Mutations in a minibinder against a single-stranded DNA-binding protein

The target was a single-stranded DNA-binding protein from the Terrabacteria group.

Target sequence: MATINLIHMTVTGNAGQIEYRTNREGTTFASFSIAQNARVQNQQTGQWEDGATTWIRCTAAGPLAEHMRASGFTKGTRLVVTGTYQQRDYQDQNGAKRTTYELHAEDVAASVRYATATVTKTQTAQGFTGRSQIQTAMPAGNAWSQPAPQPQQTTQPTYTDGFAPANPQQPTI

Starting binder sequence: GDHVHFFGYFFSKKMRKAYMEFLMEMLKDYKERLKEADDPEERAELEEFIANSELDLEELKRA

Co-folded model of the target and the binder:
Amino acid sequence: MATINLIHMTVTGNAGQIEYRTNREGTTFASFSIAQNARVQNQQTGQWEDGATTWIRCTAAGPLAEHMRASGFTKGTRLVVTGTYQQRDYQDQNGAKRTTYELHAEDVAASVRYATATVTKTQTAQGFTGRSQIQTAMPAGNAWSQPAPQPQQTTQPTYTDGFAPANPQQPTI
Amino acid sequence: GDHVHFFGYFFSKKMRKAYMEFLMEMLKDYKERLKEADDPEERAELEEFIANSELDLEELKRA
Repeated sequence: MATINLIHMTVTGNAGQIEYRTNREGTTFASFSIAQNARVQNQQTGQWEDGATTWIRCTAAGPLAEHMRASGFTKGTRLVVTGTYQQRDYQDQNGAKRTTYELHAEDVAASVRYATATVTKTQTAQGFTGRSQIQTAMPAGNAWSQPAPQPQQTTQPTYTDGFAPANPQQPTI
Repeated sequence: GDHVHFFGYFFSKKMRKAYMEFLMEMLKDYKERLKEADDPEERAELEEFIANSELDLEELKRA
């Protein structure tokens, strides 16, 4: 089993086409790639130019994917994606050995390096054990939330501590 | 157990089924695009998407 060998990774780049799918039960998934354009210096002119593009396939699931859709993330949006990374070998149609990569997103953010953003909190973004018990004249629109935000399961609320749960010592370059 | 640990996701039985259905939908779409793609880079990208999706499905089935 390879669970302890998973690598926590962050990639930044422009999204390709983002395929959103929502099933009958309301669960949303997103499939997309992040393109990073290498910048290379032209040896003749000294000017920096676009080089090769690297693609990293990403997936997102559940409320994260729905929030991506609601935020309007689409082809061309510059995203920061962090999550668990897996490298796997396969054979292509010609029998050649290939290596592929996949990043399962724990979080996705719009990059504000070249753009501005407006943020609207959702019910699920409260991230607390408190219930939506007392609502003043809020919209009837707690309708999407679960009956109560459930506390994190006691299994391992590791995501909030600011360190990678599966790979605490990532190689430093 | 009743749940699957998949790449940092803790999948309930319901979520496992939902994700497998998603992967099958994406595979169908990628394979149809591959039939029409002529550009070698586009073909290679689609083949990689297909491979990733099939590997995920295999892992979810064994879980």

Every structure here was computed, and every verdict on binding is a prediction drawn from a modeled interface, not a measurement.

In round 1, F7->T, L55->Y, D56->H and E59->W sent computed binding far below that of the starting design, which remained the template, the best design so far. Binder F7 had lain against target Q86, R88 and H104, while binder L55 packed against R88 and D56 and E59 formed salt bridges with it. The variant had no reliable placement. Removing both acidic partners of the arginine may have contributed, but no mutation was isolated.

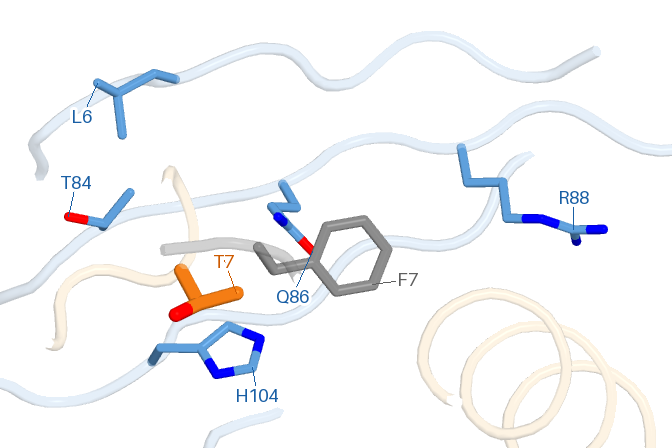
F7->T, with the old side chain gray, the new one orange and target residues, including Q86, R88 and H104, blue. Throughout, dashed lines are the polar contacts of just the one model drawn; only those that persist from model to model count as bonds in the text.

Round 2 made F22->H, which was predicted to destabilize the complex greatly. The phenylalanine, on the binder's first helix, had rested against target R21 and F29. With histidine the model could not settle on a bound arrangement, suggesting that a smaller, more polar ring suited this surface poorly.

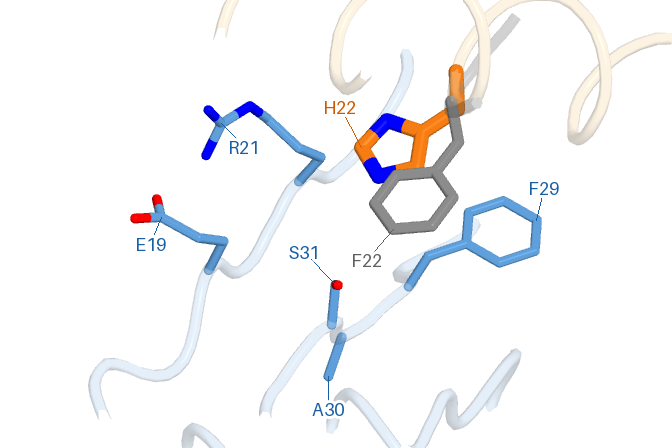
F22->H, laid onto the earlier pose, near target R21 and F29.

With F22->Y and E59->D, round 3 probably came out behind in the prediction. Binder D59 preserved the salt bridge to target R88. Y22 kept the ring's packing and hydrogen-bonded to target S31, but binder Y30 lost its own bond to that serine, so the added hydroxyl may only have displaced an existing partner.

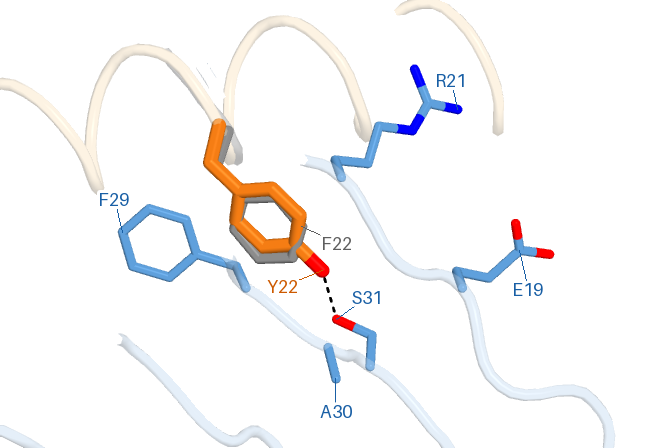
F22->Y beside target R21, F29 and S31.

R33->G, in round 4, left computed binding about level and was not kept. The arginine, on the first helix, had formed a salt bridge with target E19, whereas glycine made no lasting contact. The bridge appeared dispensable, although extra packing by binder F7 may have offset its loss.

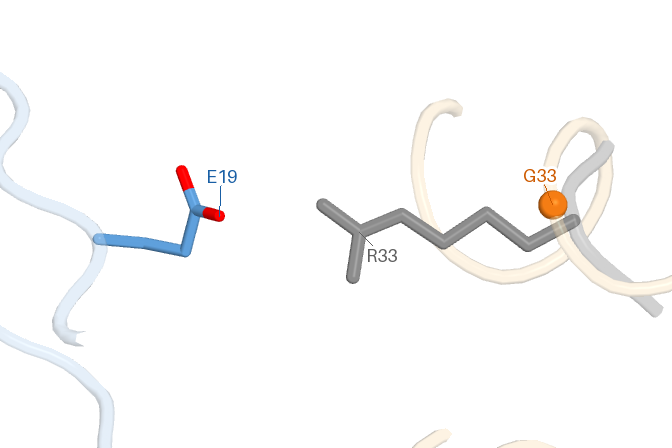
R33->G and target E19.

Round 5 combined E47->Y with L55->T, giving a variant far less likely to bind, by the model. On the binder's second helix, E47 had only grazed target Y90, while L55 had leaned on target R88. Threonine offers less nonpolar surface than leucine and favors helices less, but without a dependable pose the cause stayed uncertain.

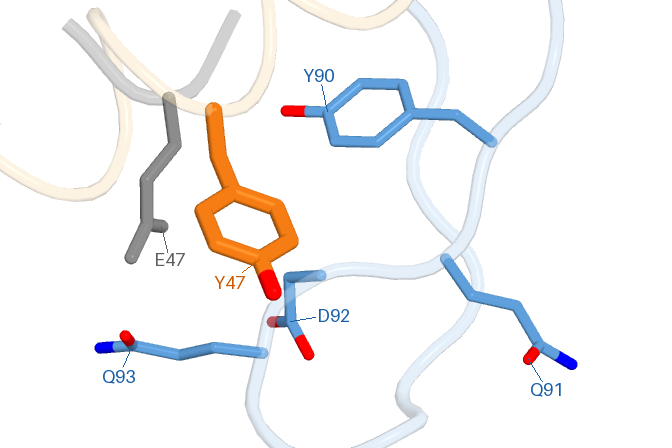
E47->Y near target Y90, Q91, D92 and Q93.

In round 6, Y9->R and A51->V came out ahead in the prediction, and both entered the template. On the second helix, valine kept alanine's contact with target Y90 and also reached T100, plausibly filling spare room. On the second strand, Y9 had packed against target H104 and bonded to the backbone of A105, whereas R9 merely brushed target E106. Binder E59 gained a hydrogen bond to target Q86. Neither mutation could be credited alone.

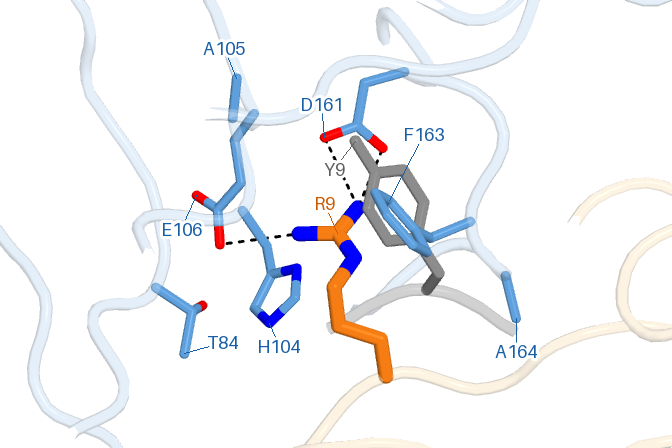
Y9->R near target H104, A105 and E106.

Round 7 introduced V51->I and D56->W, and computed binding went down steeply. Isoleucine retained target Y90 but lost T100. Tryptophan exchanged the salt bridge to target R88 for contacts with Q86, E102 and H104, and the binder shifted, losing hydrogen bonds elsewhere while forming others. Although D56 had sat near the like charge of E102, its small size and its pairing with R88 may have mattered more.

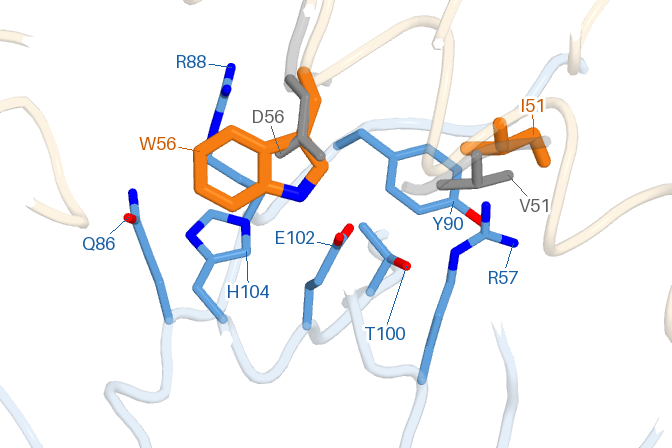
D56->W and V51->I with target R88, Y90, T100 and E102.

The round 8 pair, A18->G and F22->Y, was predicted to destabilize the complex. Glycine gave up most of alanine's contact with target F29. Y22 formed hydrogen bonds to target S31 and the backbone of E19, but the binder moved and its Y30 again lost S31. Satisfying the hydroxyl seemed to cost interactions elsewhere.

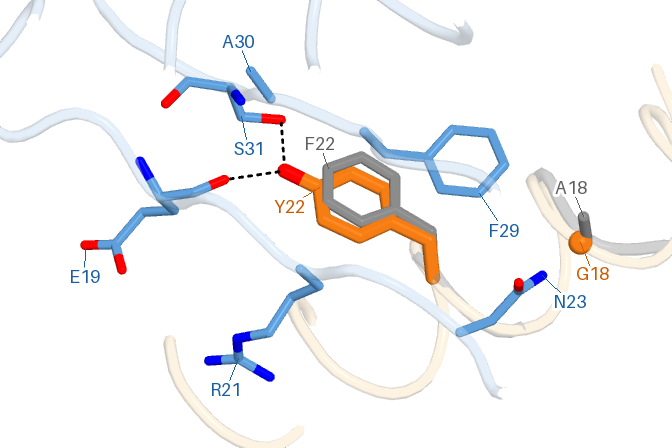
F22->Y and A18->G with target E19, F29 and S31.

Round 9 brought F7->I, F49->L, D56->E and E59->L, and fell behind the template in the prediction. I7, in the binder's loop, no longer reached target T84 or Y85, and L49 lost target F32. E56 kept its salt bridge to target R88 and added a bond to H104, but L59 could neither pair with R88 nor bond to Q86. Thinner packing and the missing charge were both plausible causes.

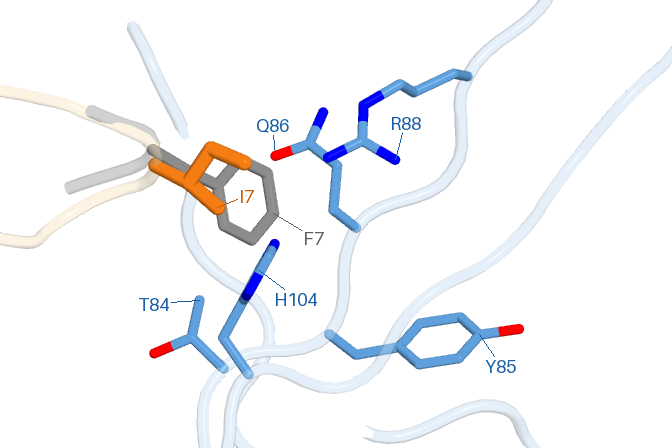
F7->I beside target T84, Y85, Q86 and H104.

Together, F7->L, R9->L, F10->W and E48->H made little difference to computed binding in round 10, and the template stood. In a shifted pose, L7 lay against target Q86 and R88, while L9 covered T84 and H104, former partners of binder F7. W10 hardly met the target. H48 traded a hydrogen bond to target T100 for packing on W55 and R57. Gains and losses apparently balanced.

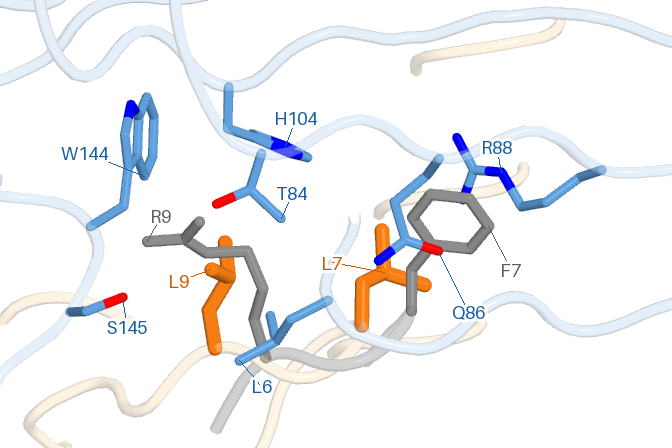
F7->L and R9->L with target T84, Q86, R88 and H104.

In round 11, H5->N, F7->Y, F11->W and F49->M left the design much less likely to bind, by the model. The binder moved: its W11 found target F29 and its N5 skimmed target I4, but Y7 retained only target H104, and M49 lost target F32 and R57. The salt bridge from binder E25 to target R21 also broke. The losses were too widespread to assign to one mutation.

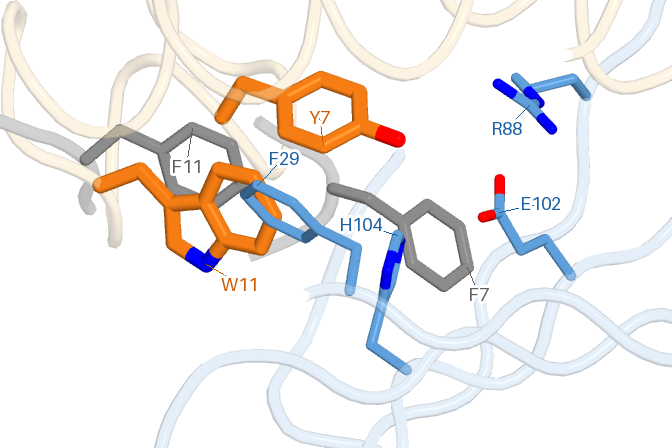
F7->Y and F11->W near target F29 and H104, with the old binder laid onto the new pose.

Round 12 made F10->V, Y19->F, S53->T and E59->D, a set that was predicted to stabilize the complex and was carried forward. F19 stayed against target F29 without tyrosine's hydrogen bond to T59. T53 kept the bond to target R57, D59 kept target Q86 and R88, and position 10 still made no steady contact. These contacts did not explain the gain, which may have been indirect: binder R9 now hydrogen-bonded to target T59, and the backbone of binder F7 to target T84.

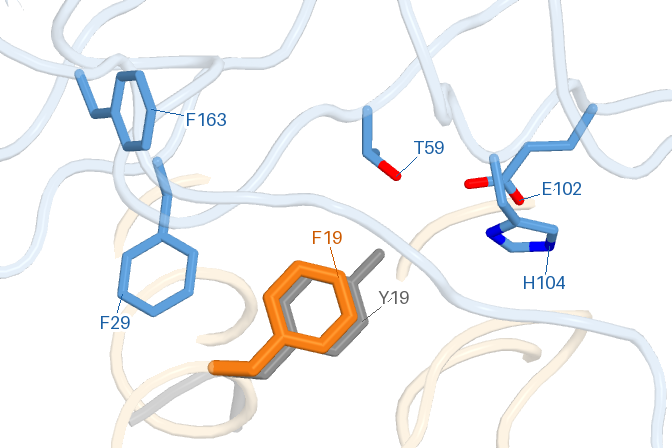
Y19->F beside target F29 and T59.

M15->Q alone drove computed binding sharply down in round 13. Methionine, on the first helix, had covered target T27 and F29. Glutamine held neither, and binder D29 lost its salt bridge to target R21. Because the two side chains are similar in length, the site appeared to need methionine's nonpolar character.

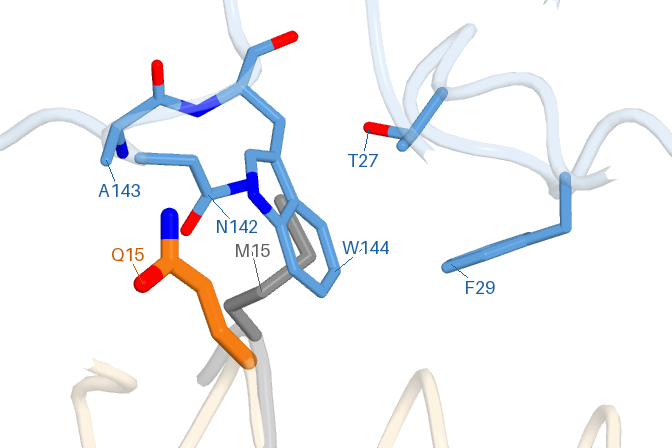
M15->Q near target T27 and F29.

Round 14 tested F49->Y, which came out behind in the prediction. The ring, on the second helix, still lay against target R57, but packing on target S33 became a hydrogen bond, and binder E45 lost its bond to that serine. As at position 22, a new hydroxyl seemed to compete for a partner that was already occupied.

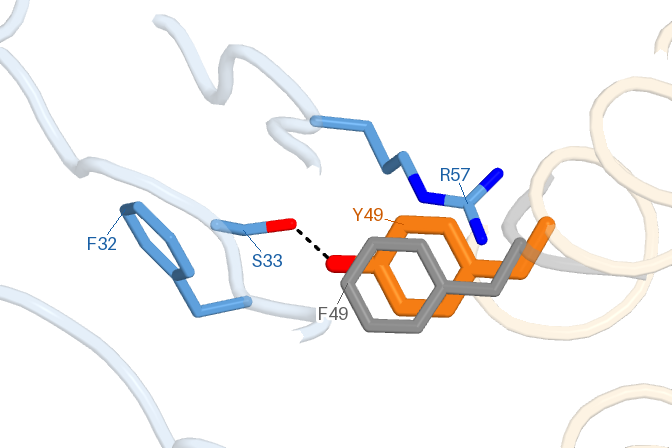
F49->Y with target F32, S33 and R57.

F7->M, V10->I, F49->M and D56->G were predicted to destabilize the complex severely in round 15. M7 lost target T84, M49 scarcely reached target R57, and I10 stayed out of contact. Glycine removed the salt bridges to target R57 and R88 and may have loosened the second helix. The binder shifted, and its R9 let go of target T59 and H104.

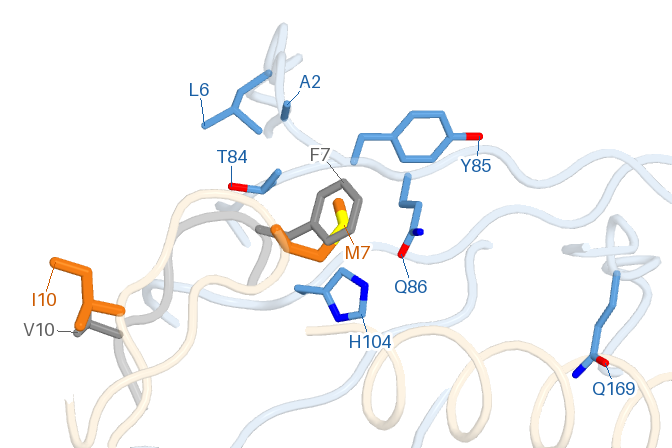
F7->M and V10->I with target T84, Q86 and H104.

With E48->M in round 16, computed binding went up, and the variant became the template. Glutamate had hydrogen-bonded to target T100, whereas methionine packed against target R57. Its neighbors on the second helix also gained packing, E41 with target W55, F49 with target F32 and N52 with R57. A flexible nonpolar chain can lie along an arginine's hydrocarbon stem, and here it probably helped seat the helix.

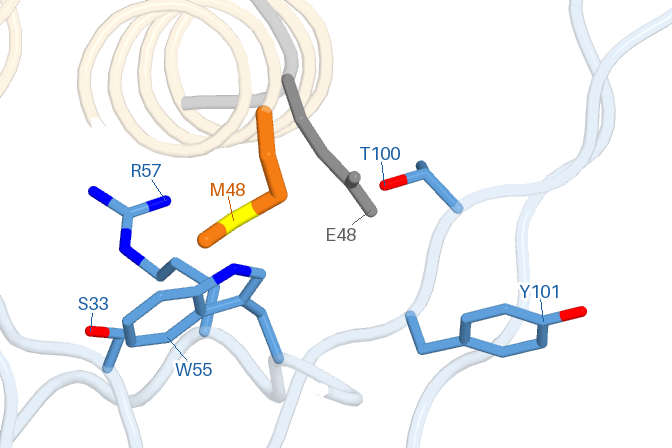
E48->M near target W55, R57 and T100.

Round 17 paired A18->G with F49->M and finished about even in the prediction, so neither was adopted. G18 had little contact left with target F29, but M49 preserved phenylalanine's packing on target F32, S33 and R57. An aromatic ring thus seemed unnecessary at position 49, at least in this template.

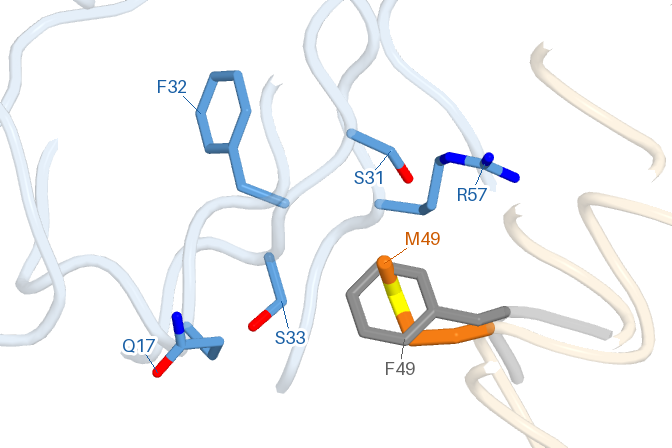
F49->M beside target F32, S33 and R57.

In round 18, A18->G and E41->D left computed binding essentially unchanged and were set aside. Glycine again drew back from target F29, and the shorter acid at position 41 no longer reached target W55. Binder M48 picked up that tryptophan, perhaps in compensation.

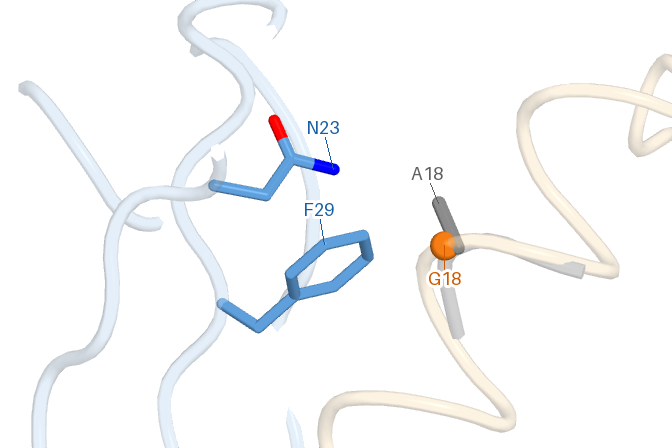
A18->G near target N23 and F29.

The round 19 variant, with F7->Y, R9->L, A18->L and D29->Y, was about as likely to bind as the template, by the model, and did not replace it. Y7 kept the backbone bond to target T84, and L18 stayed on target F29. L9 retained target H104 but lost the hydrogen bonds to T59 and A105. Y29 gave up a salt bridge to target R21 while replacing a like-charge approach to E19 with a hydrogen bond and packing. The exchanges seemed to cancel.

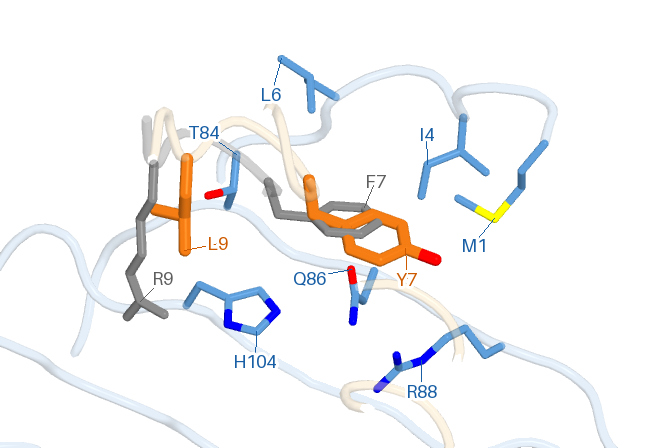
F7->Y and R9->L with target I4, T84, Q86 and H104.

The best design overall was the template from round 16, which came out far ahead of the start in the prediction and had a confidently modeled interface. It carried Y9->R, F10->V, Y19->F, E48->M, A51->V, S53->T and E59->D.

Final binder sequence: GDHVHFFGRVFSKKMRKAFMEFLMEMLKDYKERLKEADDPEERAELEMFIVNTELDLEDLKRA

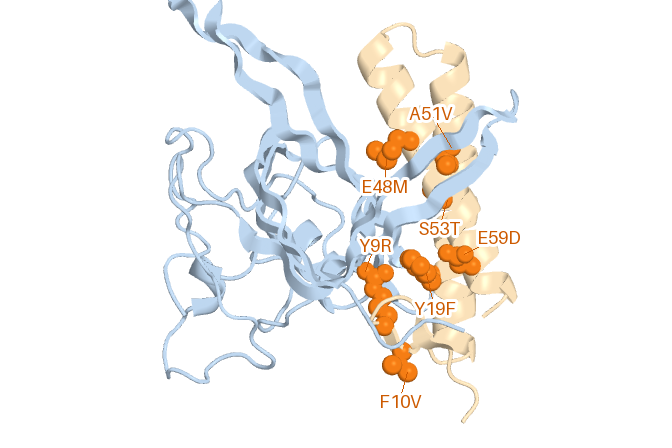
The final complex, with the target pale blue, the binder pale orange and side chains that differ from the start as orange spheres.

On the binder's first helix, the predictions favored nonpolar side chains around target F29, most clearly M15 and F22, with F19 alongside. On the second helix they favored methionine at 48 and phenylalanine, or in one setting methionine, at 49 against target R57. The best design also placed valine at 51 against target Y90 and T100, and L55, D56 and D59 around target R88. Binder F7 and R9 covered target H104 and hydrogen-bonded to nearby strands, although some combinations tolerated replacements at both positions. Binder positions 18, 33 and 41 appeared forgiving.

The predictions disfavored the polar replacements tried at binder positions 15 and 22, and tyrosine at 22 or 49, where the hydroxyl took a target serine that already had a partner. Every variant that removed the acid at 56 or 59, or replaced L55, also fell behind, though always alongside other mutations. Overall, the model favored keeping those groups around target R88 while extending nonpolar packing in ways that left the binder's pose intact.